# Reading a minibinder's interface with a Leptospira hexapeptide repeat protein

A lone tryptophan marks one edge of the binding site on the target, a transferase hexapeptide repeat protein from Leptospira. Beyond it lie loops bearing valines, leucines, tyrosines and charged side chains. An 81-residue minibinder lays two helices across them.

Target sequence: MSKVYLYDYEGSLCWKPFDLSDKEEFEKRNIWIGENVKFGENVFISRGATIRDQVKIQSYVVIGDHVTIGDRATIEDHVKILGYSTILKYAVIRDRAEIGDYSVIGLNAVIEDYAKIGNRVVIGYSAKIGYGAEIRDGVKIGDSAVIGDGVKIGNKAKIADHTIIESDQVIR

Starting binder sequence: DSLFEKFFEQFAEILFKLADLMRKLEKEGSEKAKRKLKRFYKIKQKAIDFLQDSDDGSESEETWEEAIEKIEDAMEEVEND

Backbone model:
Amino acid sequence: MSKVYLYDYEGSLCWKPFDLSDKEEFEKRNIWIGENVKFGENVFISRGATIRDQVKIQSYVVIGDHVTIGDRATIEDHVKILGYSTILKYAVIRDRAEIGDYSVIGLNAVIEDYAKIGNRVVIGYSAKIGYGAEIRDGVKIGDSAVIGDGVKIGNKAKIADHTIIESDQVIR
Amino acid sequence: DSLFEKFFEQFAEILFKLADLMRKLEKEGSEKAKRKLKRFYKIKQKAIDFLQDSDDGSESEETWEEAIEKIEDAMEEVEND
Repeated sequence: MSKVYLYDYEGSLCWKPFDLSDKEEFEKRNIWIGENVKFGENVFISRGATIRDQVKIQSYVVIGDHVTIGDRATIEDHVKILGYSTILKYAVIRDRAEIGDYSVIGLNAVIEDYAKIGNRVVIGYSAKIGYGAEIRDGVKIGDSAVIGDGVKIGNKAKIADHTIIESDQVIR
Repeated sequence: DSLFEKFFEQFAEILFKLADLMRKLEKEGSEKAKRKLKRFYKIKQKAIDFLQDSDDGSESEETWEEAIEKIEDAMEEVEND
């Protein structure tokens, strides 16, 4: 049986492993896990999270308060998704990427390894964020945009649909 | 550009507002706040359902506008309760 870590608010005041069959422990924390979800080891799930059907979550993933992960999304090793963020269906978040608070990752979007997505960022449908790119707070990335490796995009920038930004560019 | 992109931004703003409201209620922590939090959670999930179900671009502008209005009305109802 797969186990995940949930915070023990009433007892030891630390993270504890629970079997997925421990439905009461999930319900009292308002955590909803859909059908056919796969978990690696050392996955931490905060209260209010919703993980929908057929999601694959690898190891050492941290899922923040009230995060929703849409159907068939893939969350790779060591990913951290901060609170109130939404990962829409089919999105892929690669190794060690970080997603800030309140951010929305669009359907079929791909966030490559080590990418850092700030707070209140919107990543459009099928957009790709390259390896190690940094997308600062409030940025909006249009549908099907391609953000190259190592790109840095400054606060509140708006990148149009289908825009291609070459690697290592800095957009203020 | 598709209607999906136009309305996706509006849904993102709704999700931002929902997150702000839910975070405030979670900090408040009263039993009334906990009940409101669950109501906002349900609204959030319905918004996400609509957004994910409309990804093929087949929905009309009127359908998108009706969904947004319904969601926003529901949010105001909880907020004013």

All structures and outcomes here come from computer prediction, with nothing measured. Each variant carries swaps in the binder and is compared with the baseline, the best design so far.

## Along the first helix

What happens when Phe16 goes to Glu and Lys44 to Asn?

Prediction: The modelled interaction gets much weaker. On the first helix, Phe16 rests against the target's Tyr102, Arg120 and Val122, whereas Glu keeps only Arg120, forming a salt bridge. On the second helix, Asn44 loses lysine's hydrogen bond to the backbone of the target's His66. The new charge pair apparently cannot repay these losses.

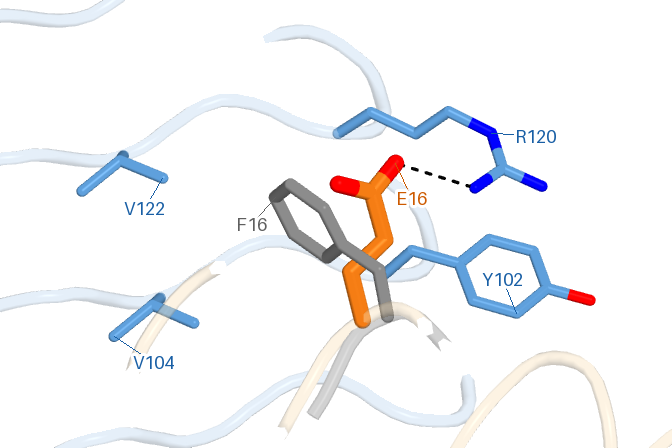
Phe16 to Glu, with the old side chain gray, the new one orange, and the target's Tyr102, Val104, Arg120 and Val122 blue. Throughout, dashed lines are the polar contacts of just the one model drawn; the description keeps to bonds found in a majority of the models.

How do Phe8 to Met and Arg23 to Met fare?

Prediction: The variant ranks lower. Phe8 spans the target's Leu88, Val104 and Val122, but Met reaches only Leu88, suggesting that a broad ring covers this nonpolar patch better. Met23 stays against the target's Tyr84 and Tyr102 without arginine's hydrogen bond to Tyr102, which may also matter.

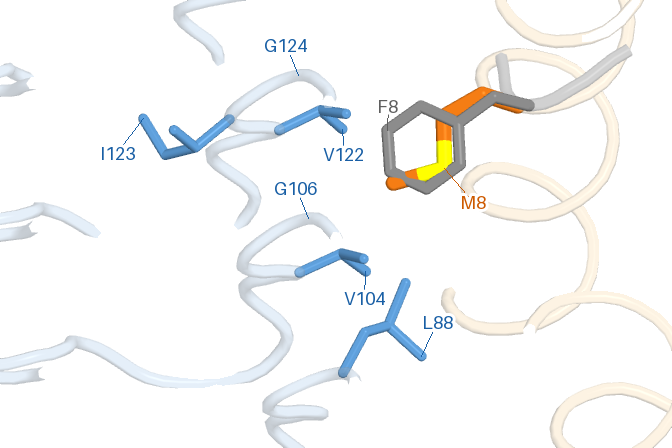
Phe8 to Met beside the target's Leu88, Val104 and Val122.

What comes of Phe16 to Val with Glu26 to Met?

Prediction: These swaps are expected to hurt. The short Val16 only grazes the target surface that the ring covers. Met26 still lies against the target's Arg47 and His66, but gives up glutamate's salt bridge to Arg47 and hydrogen bonds to His66 and Tyr84.

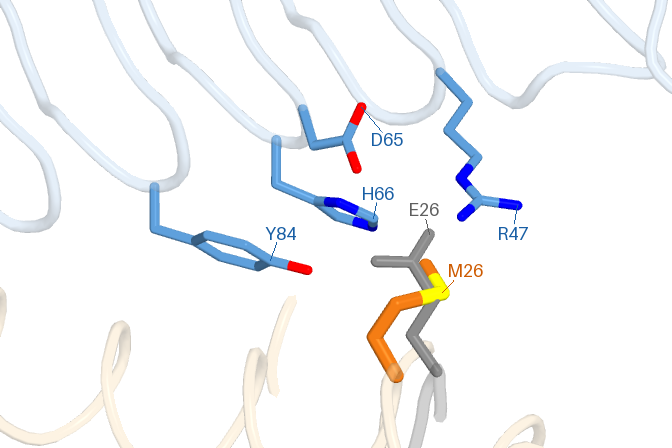
Glu26 to Met near the target's Arg47, Asp65, His66 and Tyr84.

What about Glu13 to Gln and Met22 to Glu?

Prediction: The pair is predicted to be damaging. Neutral Gln13 loses the salt bridge to the target's Lys140, and the binder's Glu9 turns to that lysine from the target's Lys158. Position 22 moves from the target's His66 to its Tyr84, which loses a hydrogen bond with the binder's Glu26.

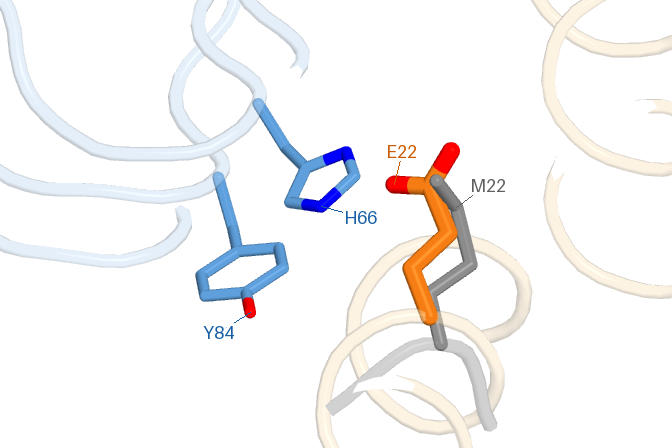
Met22 to Glu with the target's His66 and Tyr84.

## Around the target's His66 and Tyr84

What follows from Tyr41 to Leu and Lys44 to Asp?

Prediction: This variant ranks far lower. In the baseline, Tyr41 leans on the target's Trp32 and hydrogen bonds to its Thr50, while Lys44 bonds to the target backbone at His66. Leucine has no hydroxyl, and aspartate lacks lysine's reach and donor group. The variant cannot be placed reliably on the target, so these explanations are tentative.

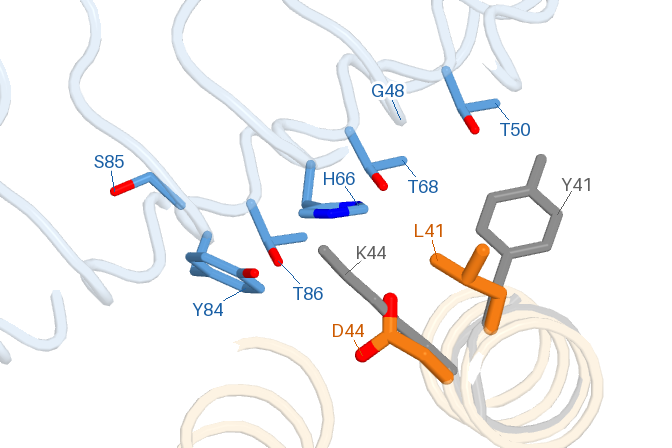
Tyr41 to Leu and Lys44 to Asp, with the target's Thr50, His66 and Thr68.

How does the design respond to Met22 to His and Glu26 to Trp?

Prediction: The swaps are expected to hurt badly. Both original side chains touch the target's His66, and Glu26 also pairs with its Arg47. The new rings remove a negative charge and might crowd this spot, but the modelled arrangement is too uncertain to show their contacts.

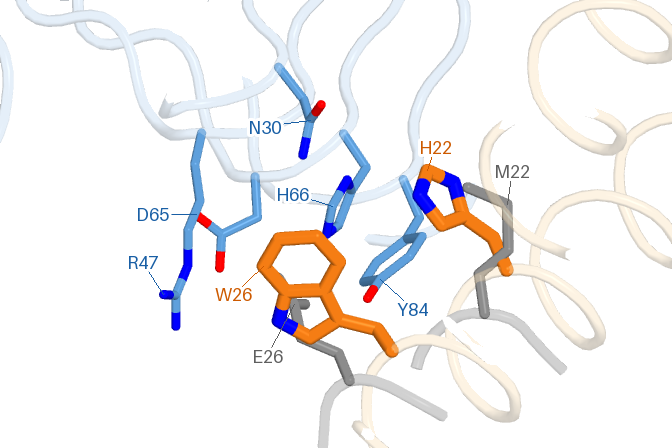
Met22 to His and Glu26 to Trp, with the target's Arg47, His66 and Tyr84.

What if Glu13 changes to Tyr and Ala19 to Lys?

Prediction: The combination is predicted to be severely damaging. Ala19 sits against the target's Tyr84 and Tyr102, where a long lysine may not fit, and Tyr13 cannot reproduce the salt bridge to the target's Lys140. No dependable structure emerges to check either idea.

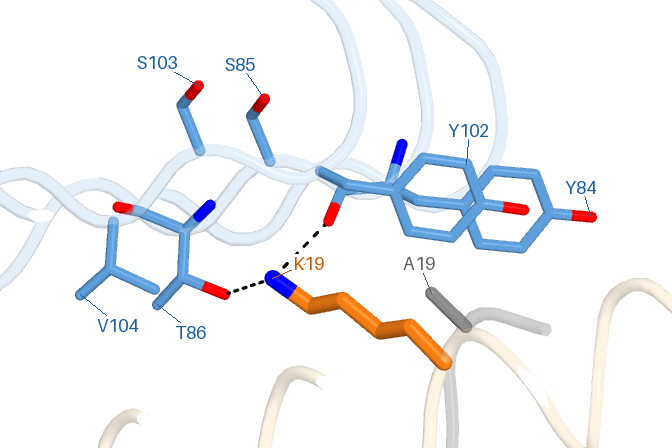
Ala19 to Lys, with the target's Tyr84, Thr86, Tyr102 and Val104.

Where do Glu9 to Gln and Arg23 to Tyr leave the design?

Prediction: The modelled interaction gets weaker. Gln9 drops the salt bridge to the target's Lys158 and merely brushes the surface. Tyr23 keeps contact with the target's Tyr84, but loses arginine's packing and hydrogen bond with Tyr102. Either swap could be responsible.

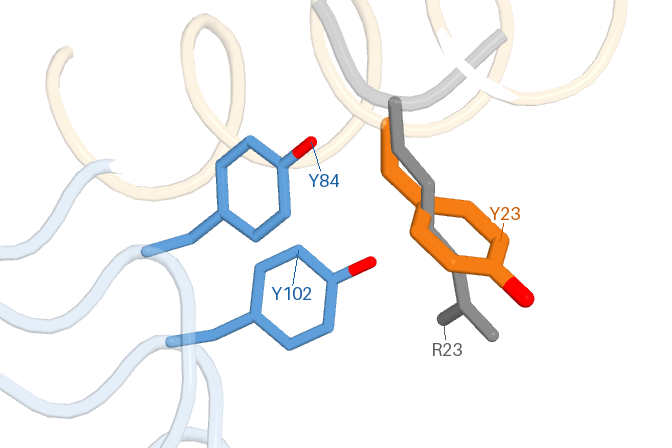
Arg23 to Tyr beside the target's Tyr84 and Tyr102.

## The second helix and the amino end

What is the effect of Leu37 to Ser and Asp49 to Trp?

Prediction: The design ranks much lower. Leu37 touches the target's His66, while the smaller Ser finds no lasting partner. Trp49 lies against the target's Arg52 but cannot form aspartate's salt bridge, so packing may be a poor substitute for opposite charge here.

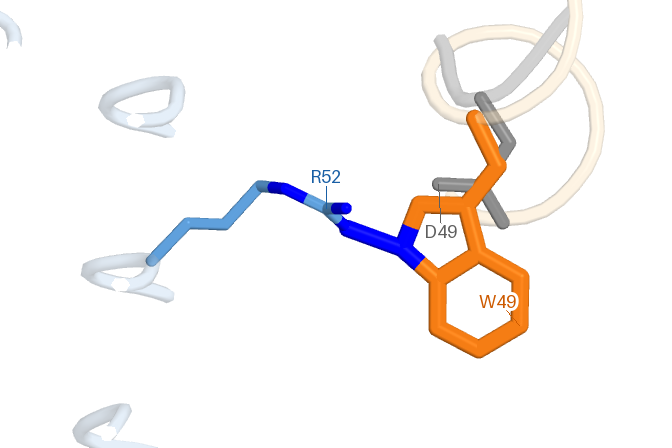
Asp49 to Trp next to the target's Arg52.

What do Phe4 to Tyr and Glu5 to Thr do?

Prediction: The modelled interaction gets much stronger. Tyr4 rests on the target's Tyr125, as Phe does. Glu5 puts a negative charge near the target's Asp161, whereas Thr5 hydrogen bonds to both that residue and the target's Asp143. The binder's Asp1 and Ser2 also gain hydrogen bonds to Asp161. Replacing repulsion with hydrogen bonding is the likely explanation, although neither swap is tested alone. Both are carried into the new baseline.

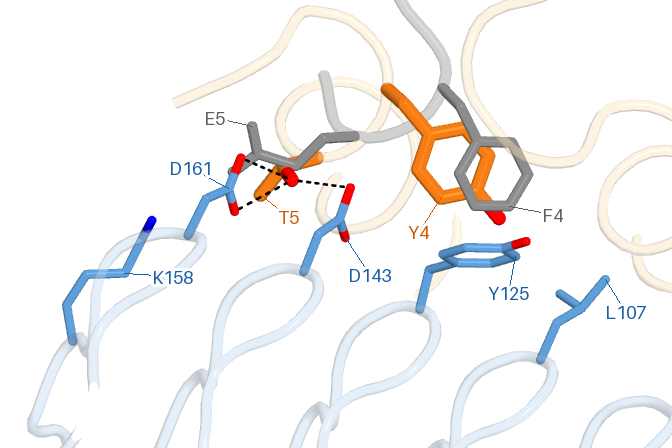
Phe4 to Tyr and Glu5 to Thr near the target's Tyr125, Asp143 and Asp161.

How do Thr5 to Lys and Ile48 to Asp compare with this baseline?

Prediction: They are expected to hurt greatly. Lys5 trades threonine's hydrogen bonds for a salt bridge to the target's Asp161, while the binder's Asp1 loses its bond to that residue's backbone and a salt bridge to the target's Lys158. Ile48 covers the target's Thr68 and Thr86, but Asp keeps only Thr68, with a hydrogen bond. Putting a charge in place of nonpolar packing may be costly.

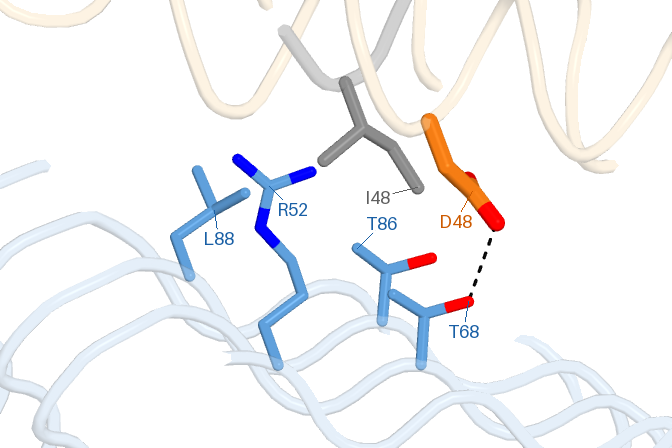
Ile48 to Asp among the target's Arg52, Thr68, Thr86 and Leu88.

What results from Glu9 to Ala with Lys44 to Leu?

Prediction: A far weaker modelled interaction results. Ala9 still touches the target's Lys140 but cannot pair with its Lys158. Leu44 only skims the target's His66, losing the backbone hydrogen bond, and the binder's Glu26 stops packing there. Every variant replacing Lys44 ranks far lower, which suggests its bond matters, though each includes another swap.

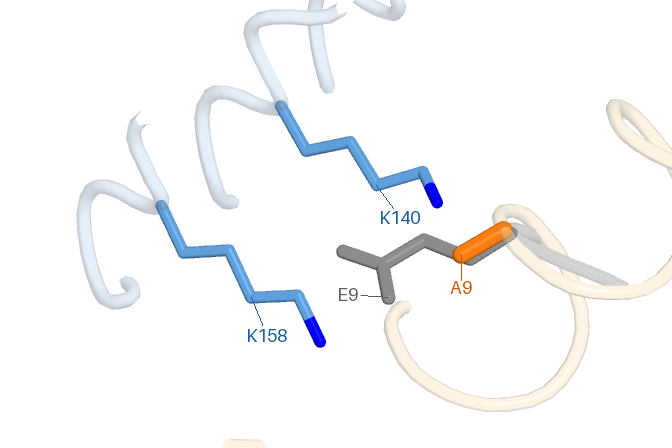
Glu9 to Ala with the target's Lys140 and Lys158.

And Glu9 to Asp together with Asp49 to Phe?

Prediction: This pair is predicted to be highly damaging. The shorter Asp9 forms its salt bridge with the target's Lys140 instead of Lys158, and the binder's Asp1 and Ser2 lose hydrogen bonds to the target's Asp161. Phe49 gives up the salt bridge with the target's Arg52 and hardly reaches it, again pointing to a role for an acid there.

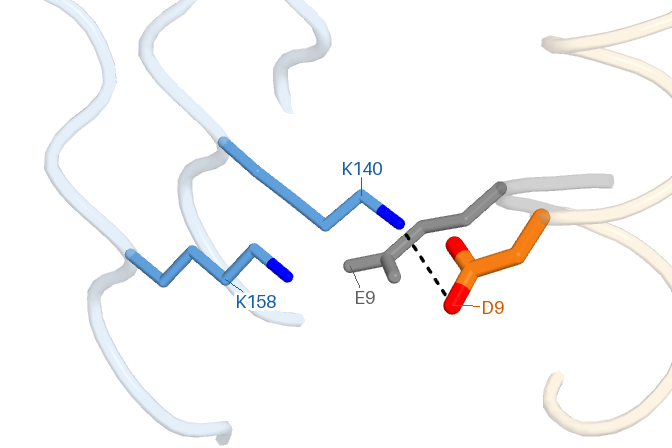
Glu9 to Asp beside the target's Lys140 and Lys158.

## Facing the target's Val122 and Lys140

What happens with Ser2 to Tyr and Ala12 to Trp?

Prediction: The variant ranks far below the baseline. In the binder's opening loop, Tyr2 loses serine's hydrogen bonds to the target's Asp161, and neighbouring Asp1 loses contacts too. Ala12 nestles against the target's Val104 and Val122, whereas Trp meets Val122 and Lys140, perhaps because it is too large for alanine's place.

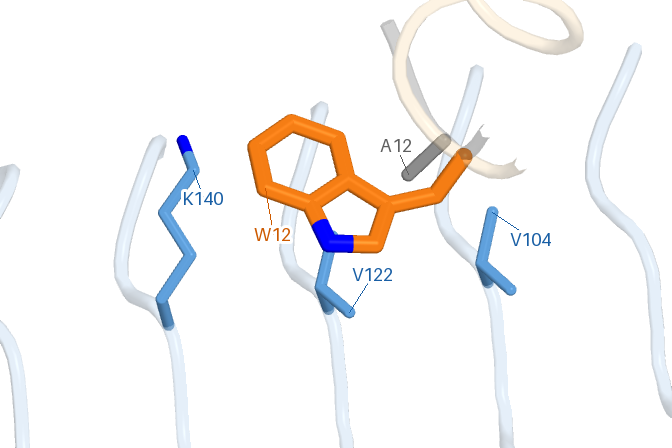
Ala12 to Trp near the target's Val104, Val122 and Lys140.

How do Glu9 to Asn and Ala19 to Gly turn out?

Prediction: Together they are predicted to be advantageous, and both enter the baseline. Asn9 loses the salt bridge to the target's Lys158 and only grazes its Lys140, while Gly19 retains little of alanine's contact with the target's Tyr84 and Tyr102. Elsewhere, the binder's Leu37 and Gln52 gain packing against the target's His66 and Leu107, respectively. The helices may settle differently, but the contacts do not clearly explain the gain.

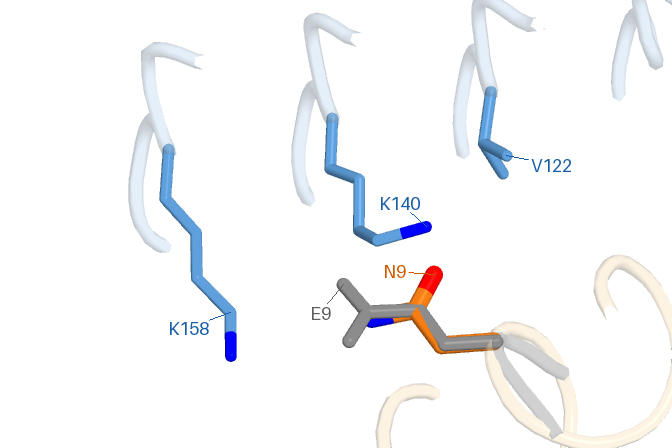
Glu9 to Asn with the target's Val122, Lys140 and Lys158.

## The whole interface

The best design overall combines Phe4 to Tyr, Glu5 to Thr, Glu9 to Asn and Ala19 to Gly. It ranks far higher than the start, and its interface is predicted with confidence.

Final binder sequence: DSLYTKFFNQFAEILFKLGDLMRKLEKEGSEKAKRKLKRFYKIKQKAIDFLQDSDDGSESEETWEEAIEKIEDAMEEVEND

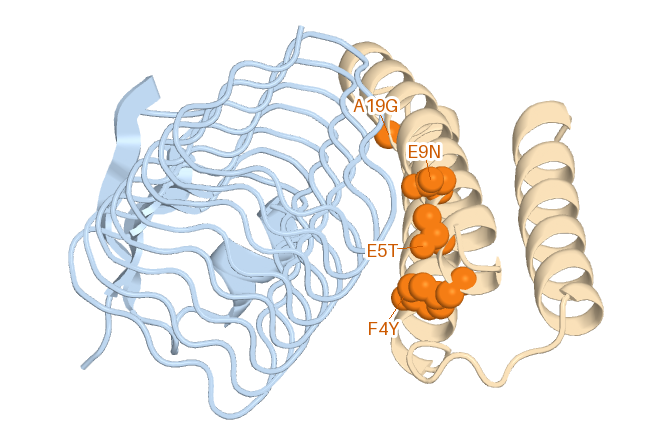
The final complex, with the target pale blue, the binder pale orange, and side chains that differ from the start as orange spheres.

What does this target want from a binder? Because the swaps come in pairs, preferences at single positions are inferences. At the centre, the predictions favor aromatic rings at binder positions 8 and 16, over the target's Leu88, Val104, Val122 and Tyr102, and a nonpolar side chain at 48. They favor small residues at 12 and 19.

Around that centre, they favor matched polar partners. The binder's Glu13, Glu26 and Asp49 pair with the target's Lys140, Arg47 and Arg52, and the binder's Tyr41 and Lys44 hydrogen bond to the target's Thr50 and His66 backbone. Small hydroxyl side chains at binder positions 2 and 5 suit the target's Asp161, while position 9 can do without a salt bridge.

The predictions argue against an acid at binder positions 5 or 48, bulk at 12 or 19, and nonpolar replacements for Glu26, Lys44 or Asp49.